# Reading a nanobody's interface with a bacterial transcriptional repressor

We begin with a 122-residue nanobody that sits against a mostly helical patch of its target, a bacterial transcriptional repressor. Every structure and binding outcome here is computed, and none is measured.

Target sequence: MNRTHEAQWILDILTDRGQKITTPRQAMAQIIATRTGVFSPNEIIEDATGMDRVTVYRILDLFELLDIIHPVLTHHGEKHYEVHGTAHHHHIVCTGCEKTSCIDCTEKRKKAKGFTQLHHSVVFTGLCEHCSRI

Starting nanobody: QVQLVESGGGLVQAGASLRLSCAASGSISVSRAFFMGWYRQAPGKQRELVAAIFTSWGEINYADSVKGRFTISRDRAKNMVYLQMNSLKPEDTAVYYCNFDVLVNGRVIESWGQGTQVTVSS

Predicted structure:
């Protein structure tokens, strides 16, 4: 399957916002577009073979500023991100090993007086089954 | 437009020191940049990172070849970024470029200076 199609929406955002489509940015778009949960910069660096750490961090900053990704929590001094516009759900993070999971959102509130475009983000923390056995 | 001007390059003997300066002007402030870095390019080679400040990450990064010899810093009041280069080697010979990422009106703009030549003779 050609992952370039999965990343096209990111490339469109870059172009619409006056950003150049460089080889590193295209590679990062492909890596980011397939993410469905919470991820850290180190996980992205591991996937971005042949790209130095500085380049990855610069592109993550760019993608955050363009609202392609957004921070959901900071753990051990490192931001963790989610791709913007994924299906709405909550996140849970293990405080022992940093394993992450998604939990379906049960919030039904769609209105607040005087506001439109309501959004919420919830992150639970806890211990996964493995870390709890210790 | 963002304008970056490098200065402080020159011809020196191996073992000497130089201090490069990068002056930012126009609508750009060192306080608002997300990335402030120095790159260098030797003839026939690709441009490589030398040192960088990431303000969003609070991190300073150095190429392995310059660790312990070079120090990057900034002066928010003077709108300047510096590269202190000590114990210079012939291998440090290159054009040195200052490079910023800044947010202007909802766009991220990457700006480069014109470069300053550093030549280290043996």
């Amino acid at each position: 399957m050609n992952r370039t199609h999965e990343a096209q929406w990111i490339l469109d955002i870059l172009t619409d916002r006056g950003q150049k489509i460089t080889t590193p940015r295209q590679a990062m778009a492909q890596i980011i577009a397939t993410r469905t949960g919470v991820f850290s910069p180190n996980e992205i660096i591991e996937d971005a073979t042949g790209m130095d750490r500085v380049t990855v961090y610069r592109i993550l900053d760019l993608f955050e500023l363009l609202d392609i990704i957004h921070p959901v929590l900071t753990h051990h001094g490192e931001k963790h991100y989610e791709v913007h516009g994924t299906a709405h759900h909550h996140h849970i993070v293990c405080t022992g090993c940093e394993k992450t999971s998604c939990i379906d959102c049960t919030e039904k509130r769609k209105k607040a007086k005087g506001f439109t475009q309501l959004h919420h983000s919830v992150v639970f923390t806890g211990l996964c089954e493995h870390c709890s056995r210790i | 437009q963002v304008q970056l001007v490098e200065s402080g390059g020159g011809l020196v003997q191996a073992g000497a020191s130089l201090r490069l300066s990068c002056a930012a002007s126009g609508s750009i402030s060192v306080s608002r940049a997300f990335f402030m870095g120095w790159y260098r390019q030797a003839p026939g080679k690709q441009r490589e990172l030398v040192a960088a400040i990431f303000t969003s990450w609070g991190e300073i990064n150095y190429a392995d070849s310059v660790k312990g010899r070079f120090t990057i810093s900034r002066d928010r009041a003077k709108n300047m970024v510096y590269l202190q280069m000590n114990s210079l080697k012939p291998e440090d010979t290159a054009v040195y470029y200052c490079n910023f990422d800044v947010l202007v009106n909802g766009r991220v703009i990457e700006s480069w200076g014109q470069g300053t030549q550093v030549t280290v003779s043996s």

Numbering runs sequentially along each chain and follows no antibody scheme.

The binder surrounds target R58: F35 and F54 lie against it, Y39 and N99 hydrogen-bond to it, and D101 and E110 form salt bridges with it. Binder F35, L49, F54 and N61 gather around target V54. In CDR2, S56 and W57 hydrogen-bond to target D61, while CDR3 reaches target R17, Q19, L62 and L65. This design is our first running best.

## 1. F54Y/N99G/L103G

Does F54Y/N99G/L103G make this nanobody a better predicted binder? No, a far worse one, so we keep the starting design.

Binder F54 normally rests against target V54, Y57 and R58, while in CDR3, N99 hydrogen-bonds to target R58 and L103 grazes L65. The mutant cannot be placed reliably. The added hydroxyl may crowd the interface, or the glycines may loosen CDR3, but we cannot separate these effects.

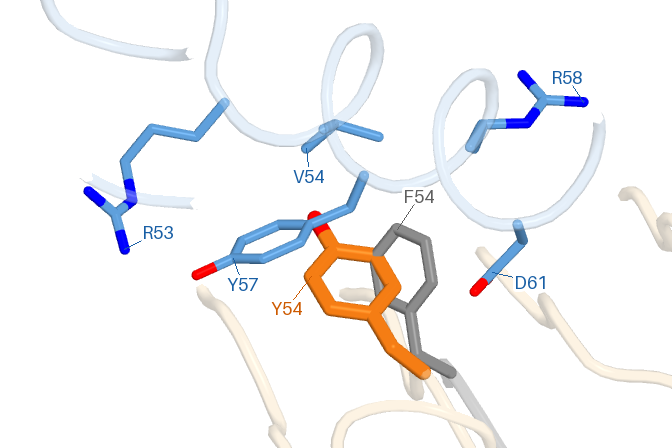
F54Y with target R53, V54, Y57, R58 and D61, showing the old side chain in gray, the new in orange and the target's residues in blue. Only one of the repeated predictions is pictured each time, with dashes for its possible hydrogen bonds; the text counts only contacts that most of the models share.

## 2. D101S

True or false: the D101S mutant is expected to outperform the running best. False, it falls far behind, and D101 stays.

This CDR3 aspartate forms a salt bridge with target R58. With neutral serine, no convincing complex emerges, which suggests that binder E110 cannot make up for the missing charge.

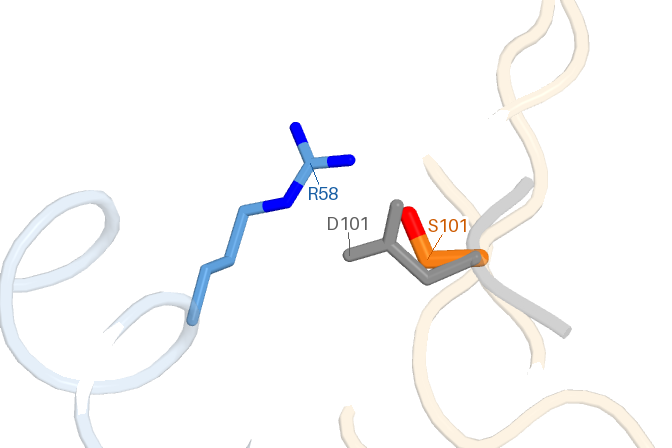
D101S beside target R58.

## 3. S56R

Does S56R improve complementarity with the target? Yes, predicted binding improves, and this mutant becomes the running best.

Serine offers a hydrogen bond to target D61. The longer, positive arginine forms salt bridges with both D61 and E64 and lies against L65. Pairing with these acids probably outweighs its closeness to the positive target K79 and the loss of binder F35's contact with target V54.

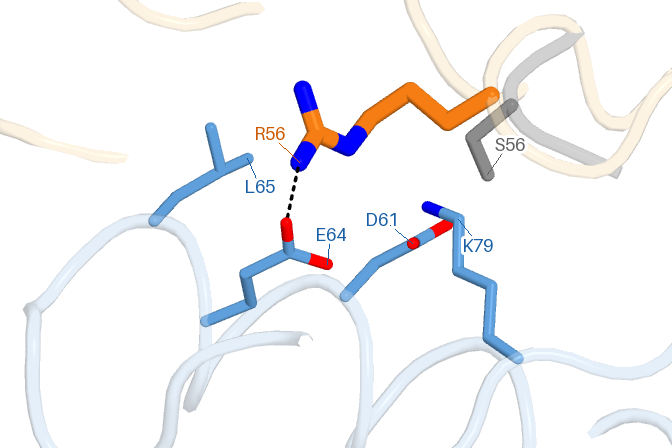
S56R among target D61, E64, L65 and K79.

## 4. F35D

If F35D were the only difference from the running best, would predicted binding remain the same? No, it would drop sharply, so we retain F35.

This CDR1 ring lies against target R58, and the mutant has no dependable pose. An acid near arginine may sound attractive, but a flat aromatic face also suits arginine's charged group, and aspartate apparently cannot replace it.

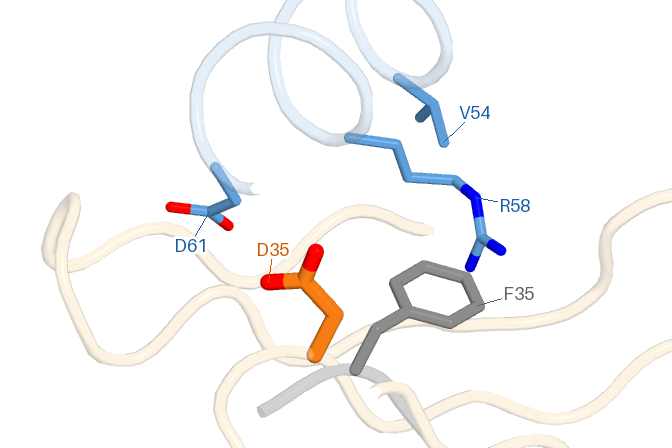
F35D with target V54, R58 and D61.

## 5. T55I/R56S/W57F

Does T55I/R56S/W57F give us a better binder? No, the prediction is far worse, and we keep none of it.

Binder position 55 has no lasting target contact either way. S56 trades the salt bridges for a hydrogen bond to target D61 and a backbone hydrogen bond to K79. Binder F57 still meets target Y57, D61 and Y81 and adds K79, but loses tryptophan's contact with P41 and hydrogen bond to D61. Weaker pairing with the acids may explain the loss, even though binder F35 regains target V54.

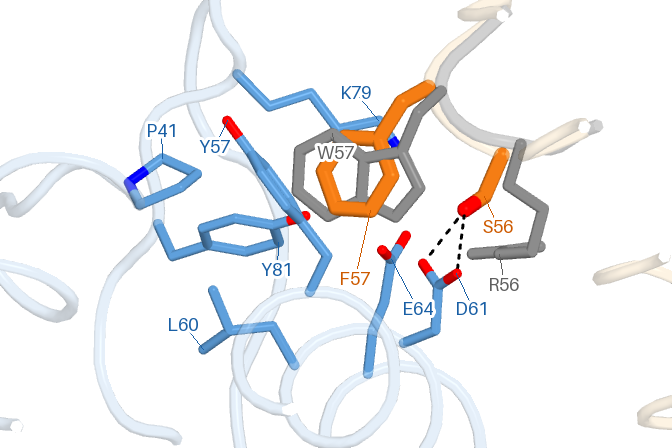
W57F and R56S with target P41, Y57, D61, E64, K79 and Y81.

## 6. V108A

True or false: V108A would beat the running best in modelled binding. False, it would underperform, so valine stays.

Both residues make a backbone hydrogen bond from CDR3 to target Q19, but only valine reaches target L62 and L65. Alanine is probably too short to cover this hydrophobic patch.

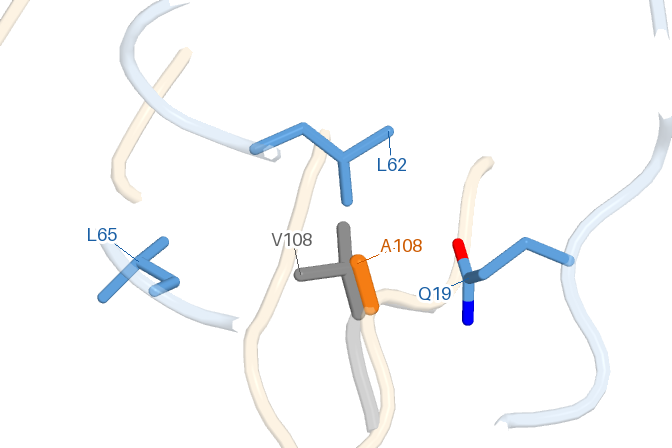
V108A with target Q19, L62 and L65.

## 7. F35G

Does F35G improve the fit at the interface? No, computed binding worsens greatly, and the running best stands.

Glycine removes the ring that meets target R58, and no trustworthy pose remains. Since aspartate also fares badly here, losing the ring is a plausible common cause.

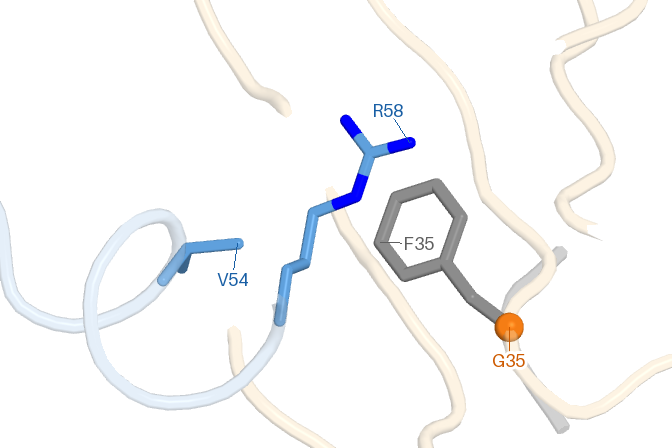
F35G beside target V54 and R58.

## 8. R56S/W57Y/R107E

If we changed only R56S/W57Y/R107E, would predicted binding hold steady? No, it would fall steeply, so all three are dropped.

In the running best, R56 pairs with target D61 and E64, W57 hydrogen-bonds to D61, and R107 leans on target R17. The mutant's placement is too uncertain to read new contacts. Weakening CDR2's hold on the acids is a reasonable guess, but no single substitution can take the blame.

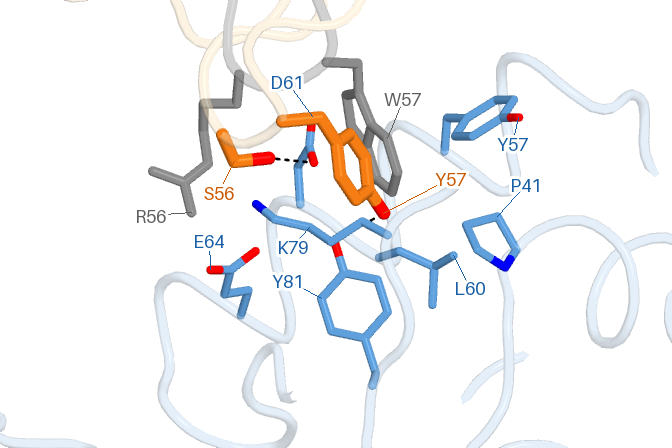
W57Y and R56S with target P41, Y57, D61, E64, K79 and Y81.

## 9. F34Y/F35I/F54V

Does F34Y/F35I/F54V make a stronger predicted binder? No, a much weaker one, and we set it aside.

Binder F34 touches target D61 and L65, F35 touches R58, and F54 spans target V54, Y57 and R58. The mutant finds no reliable arrangement. Replacing two rings beside R58 with branched aliphatic side chains may spoil the packing, though the three substitutions are not tested separately.

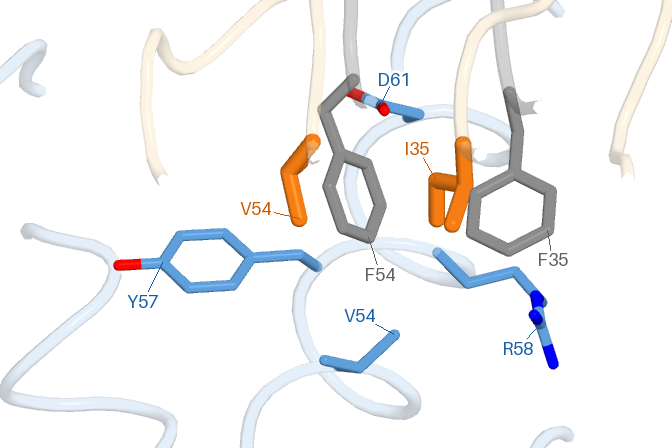
Binder substitutions F54V and F35I with target V54, Y57, R58 and D61.

## 10. G106D

True or false: G106D is predicted to outperform the running best. False, the two roughly tie, so we keep glycine.

Either residue at this CDR3 position only brushes target R17 and L66. Aspartate forms no salt bridge with R17, which may be why its charge brings no gain.

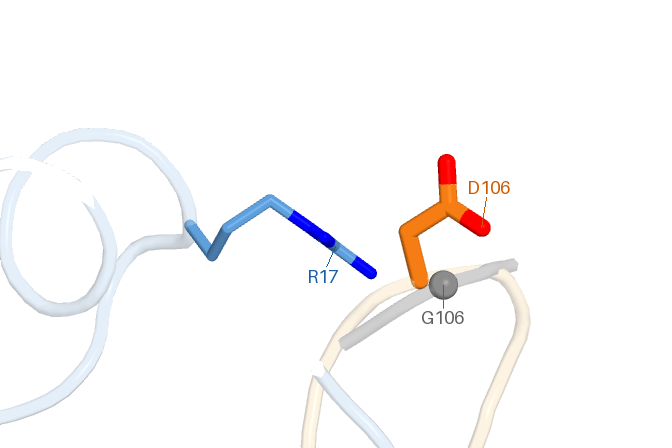
G106D beside target R17.

## 11. F35Y/W57R/G106N

Does F35Y/W57R/G106N complement the target better? Yes, modelled binding improves, and all three carry forward.

Binder Y35 keeps a ring against target R58 and also reaches V54. Binder R57 gives up target P41 but stays against Y57, forms a salt bridge with D61 and hydrogen-bonds to Y81. Binder R56 releases D61 and keeps E64, while N106 only skims target R17 and L66. Each of the two acids now has its own arginine, a plausible benefit, although the credit belongs to the whole set.

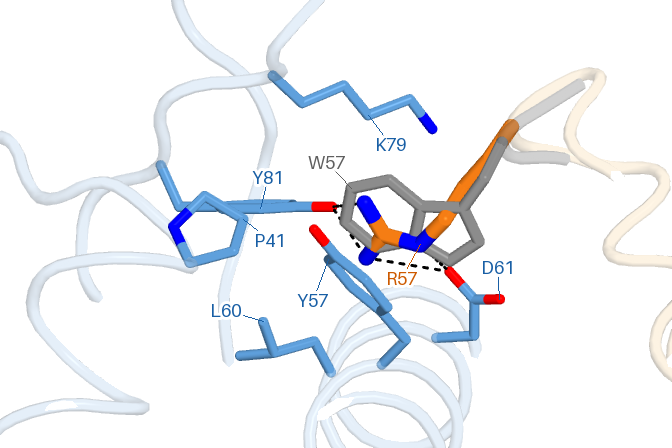
W57R among target P41, Y57, L60, D61, K79 and Y81.

## 12. R32N/F34Y/R107E

If R32N/F34Y/R107E were the only difference, would computed binding remain the same? No, it would increase, giving us a new running best.

In CDR1, position 32 makes no persistent contact before or after, and Y34 touches target D61 and L65 just as phenylalanine does. In CDR3, E107 loses arginine's hydrogen bond to the backbone of target R17. These contacts do not explain the gain. Notice, though, that F34Y and R107E both appear in earlier losing mutants: a poor combination does not condemn each member.

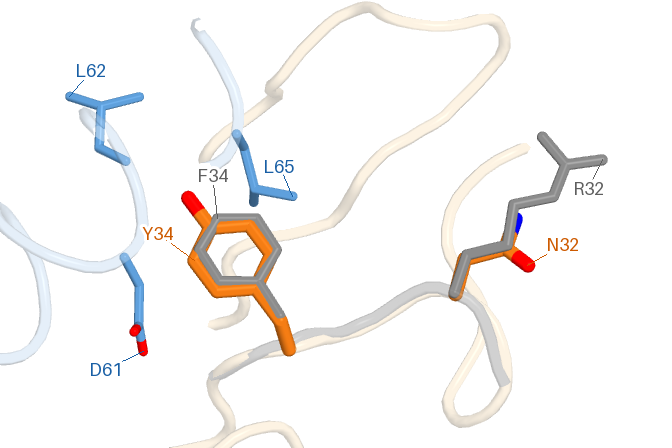
F34Y and R32N with target D61, L62 and L65.

## 13. Y34F/R56S/N106G

Does Y34F/R56S/N106G make the nanobody a better binder? No, it is predicted to be far worse, and the running best stays.

Binder position 34 still meets target D61 and L65, and position 106 keeps the backbone hydrogen bond it now makes to target R17. The visible change is at binder position 56, where a salt bridge to target E64 gives way to a hydrogen bond to D61. That exchange probably accounts for some of the loss.

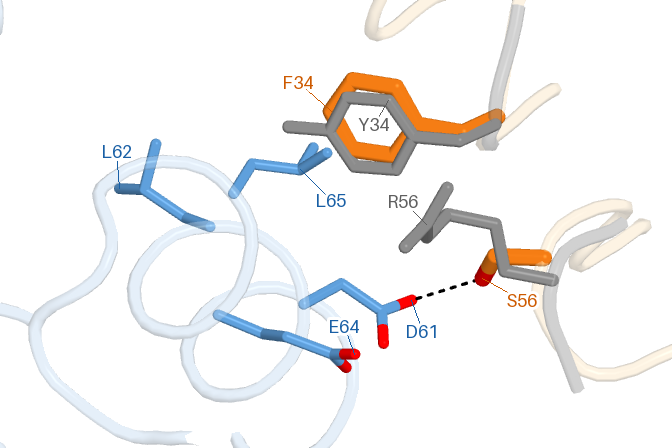
Y34F and R56S with target D61, L62, E64 and L65.

## 14. T55P

True or false: T55P would surpass the running best in predicted binding. False, they come out about level, and threonine remains.

Neither residue steadily touches the target. CDR2 seems to tolerate proline's backbone constraint, and a new contact between binder E59 and target Y57 brings no clear advantage.

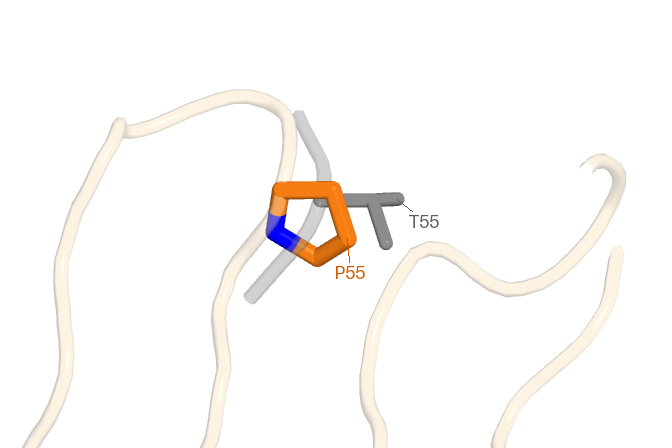
A close-up of T55P in the binder.

## 15. R56S

Does R56S alone improve complementarity? No, predicted binding worsens, so we keep arginine.

Serine again hydrogen-bonds to target D61 in place of arginine's salt bridge to E64, supporting the value of that charge pair. The loss is smaller than with Y34F/R56S/N106G, suggesting that binder Y34, N106 or both also contribute in ways their contacts do not reveal.

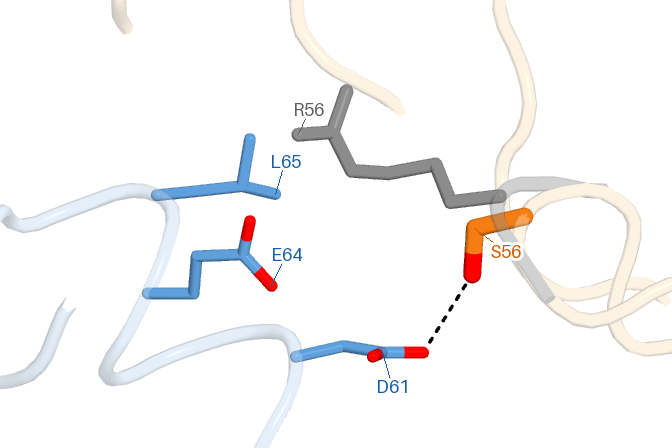
R56S with target D61, E64 and L65.

## What this target wants from a binder

The overall best is mutant 12, which carries R32N/F34Y/F35Y/S56R/W57R/G106N/R107E. Its predicted binding is far better than the starting design's, and its interface is modelled with moderate confidence.

Final nanobody: QVQLVESGGGLVQAGASLRLSCAASGSISVSNAYYMGWYRQAPGKQRELVAAIFTRRGEINYADSVKGRFTISRDRAKNMVYLQMNSLKPEDTAVYYCNFDVLVNNEVIESWGQGTQVTVSS

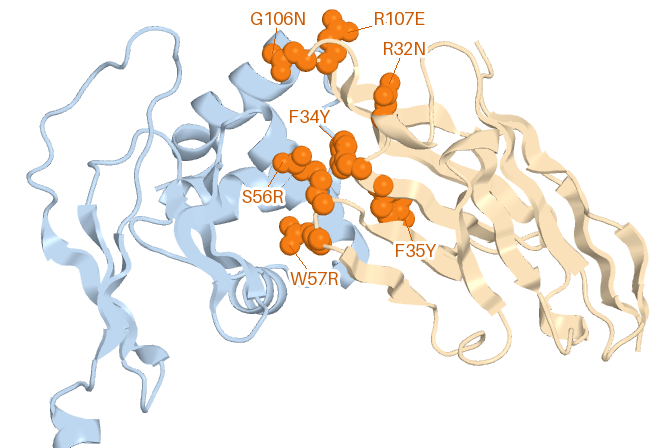
The whole final complex, with the target pale blue, the binder pale orange and side chains that differ from the start as orange spheres.

Around target R58, the predictions favor aromatic rings at binder positions 35 and 54 and an acid at 101, alongside Y39, N99 and E110. Facing target E64 and D61, they favor arginines at binder positions 56 and 57. Over target L62 and L65, they favor a hydrophobic side chain with valine's reach at 108. Single substitutions support the preferences at 35, 56, 101 and 108, whereas those at 54 and 57 rest on combinations.

The predictions tolerate proline at binder position 55 and aspartate at 106 without rewarding either. They argue against removing the ring at 35, neutralizing 101, shortening 108 or returning 56 to serine.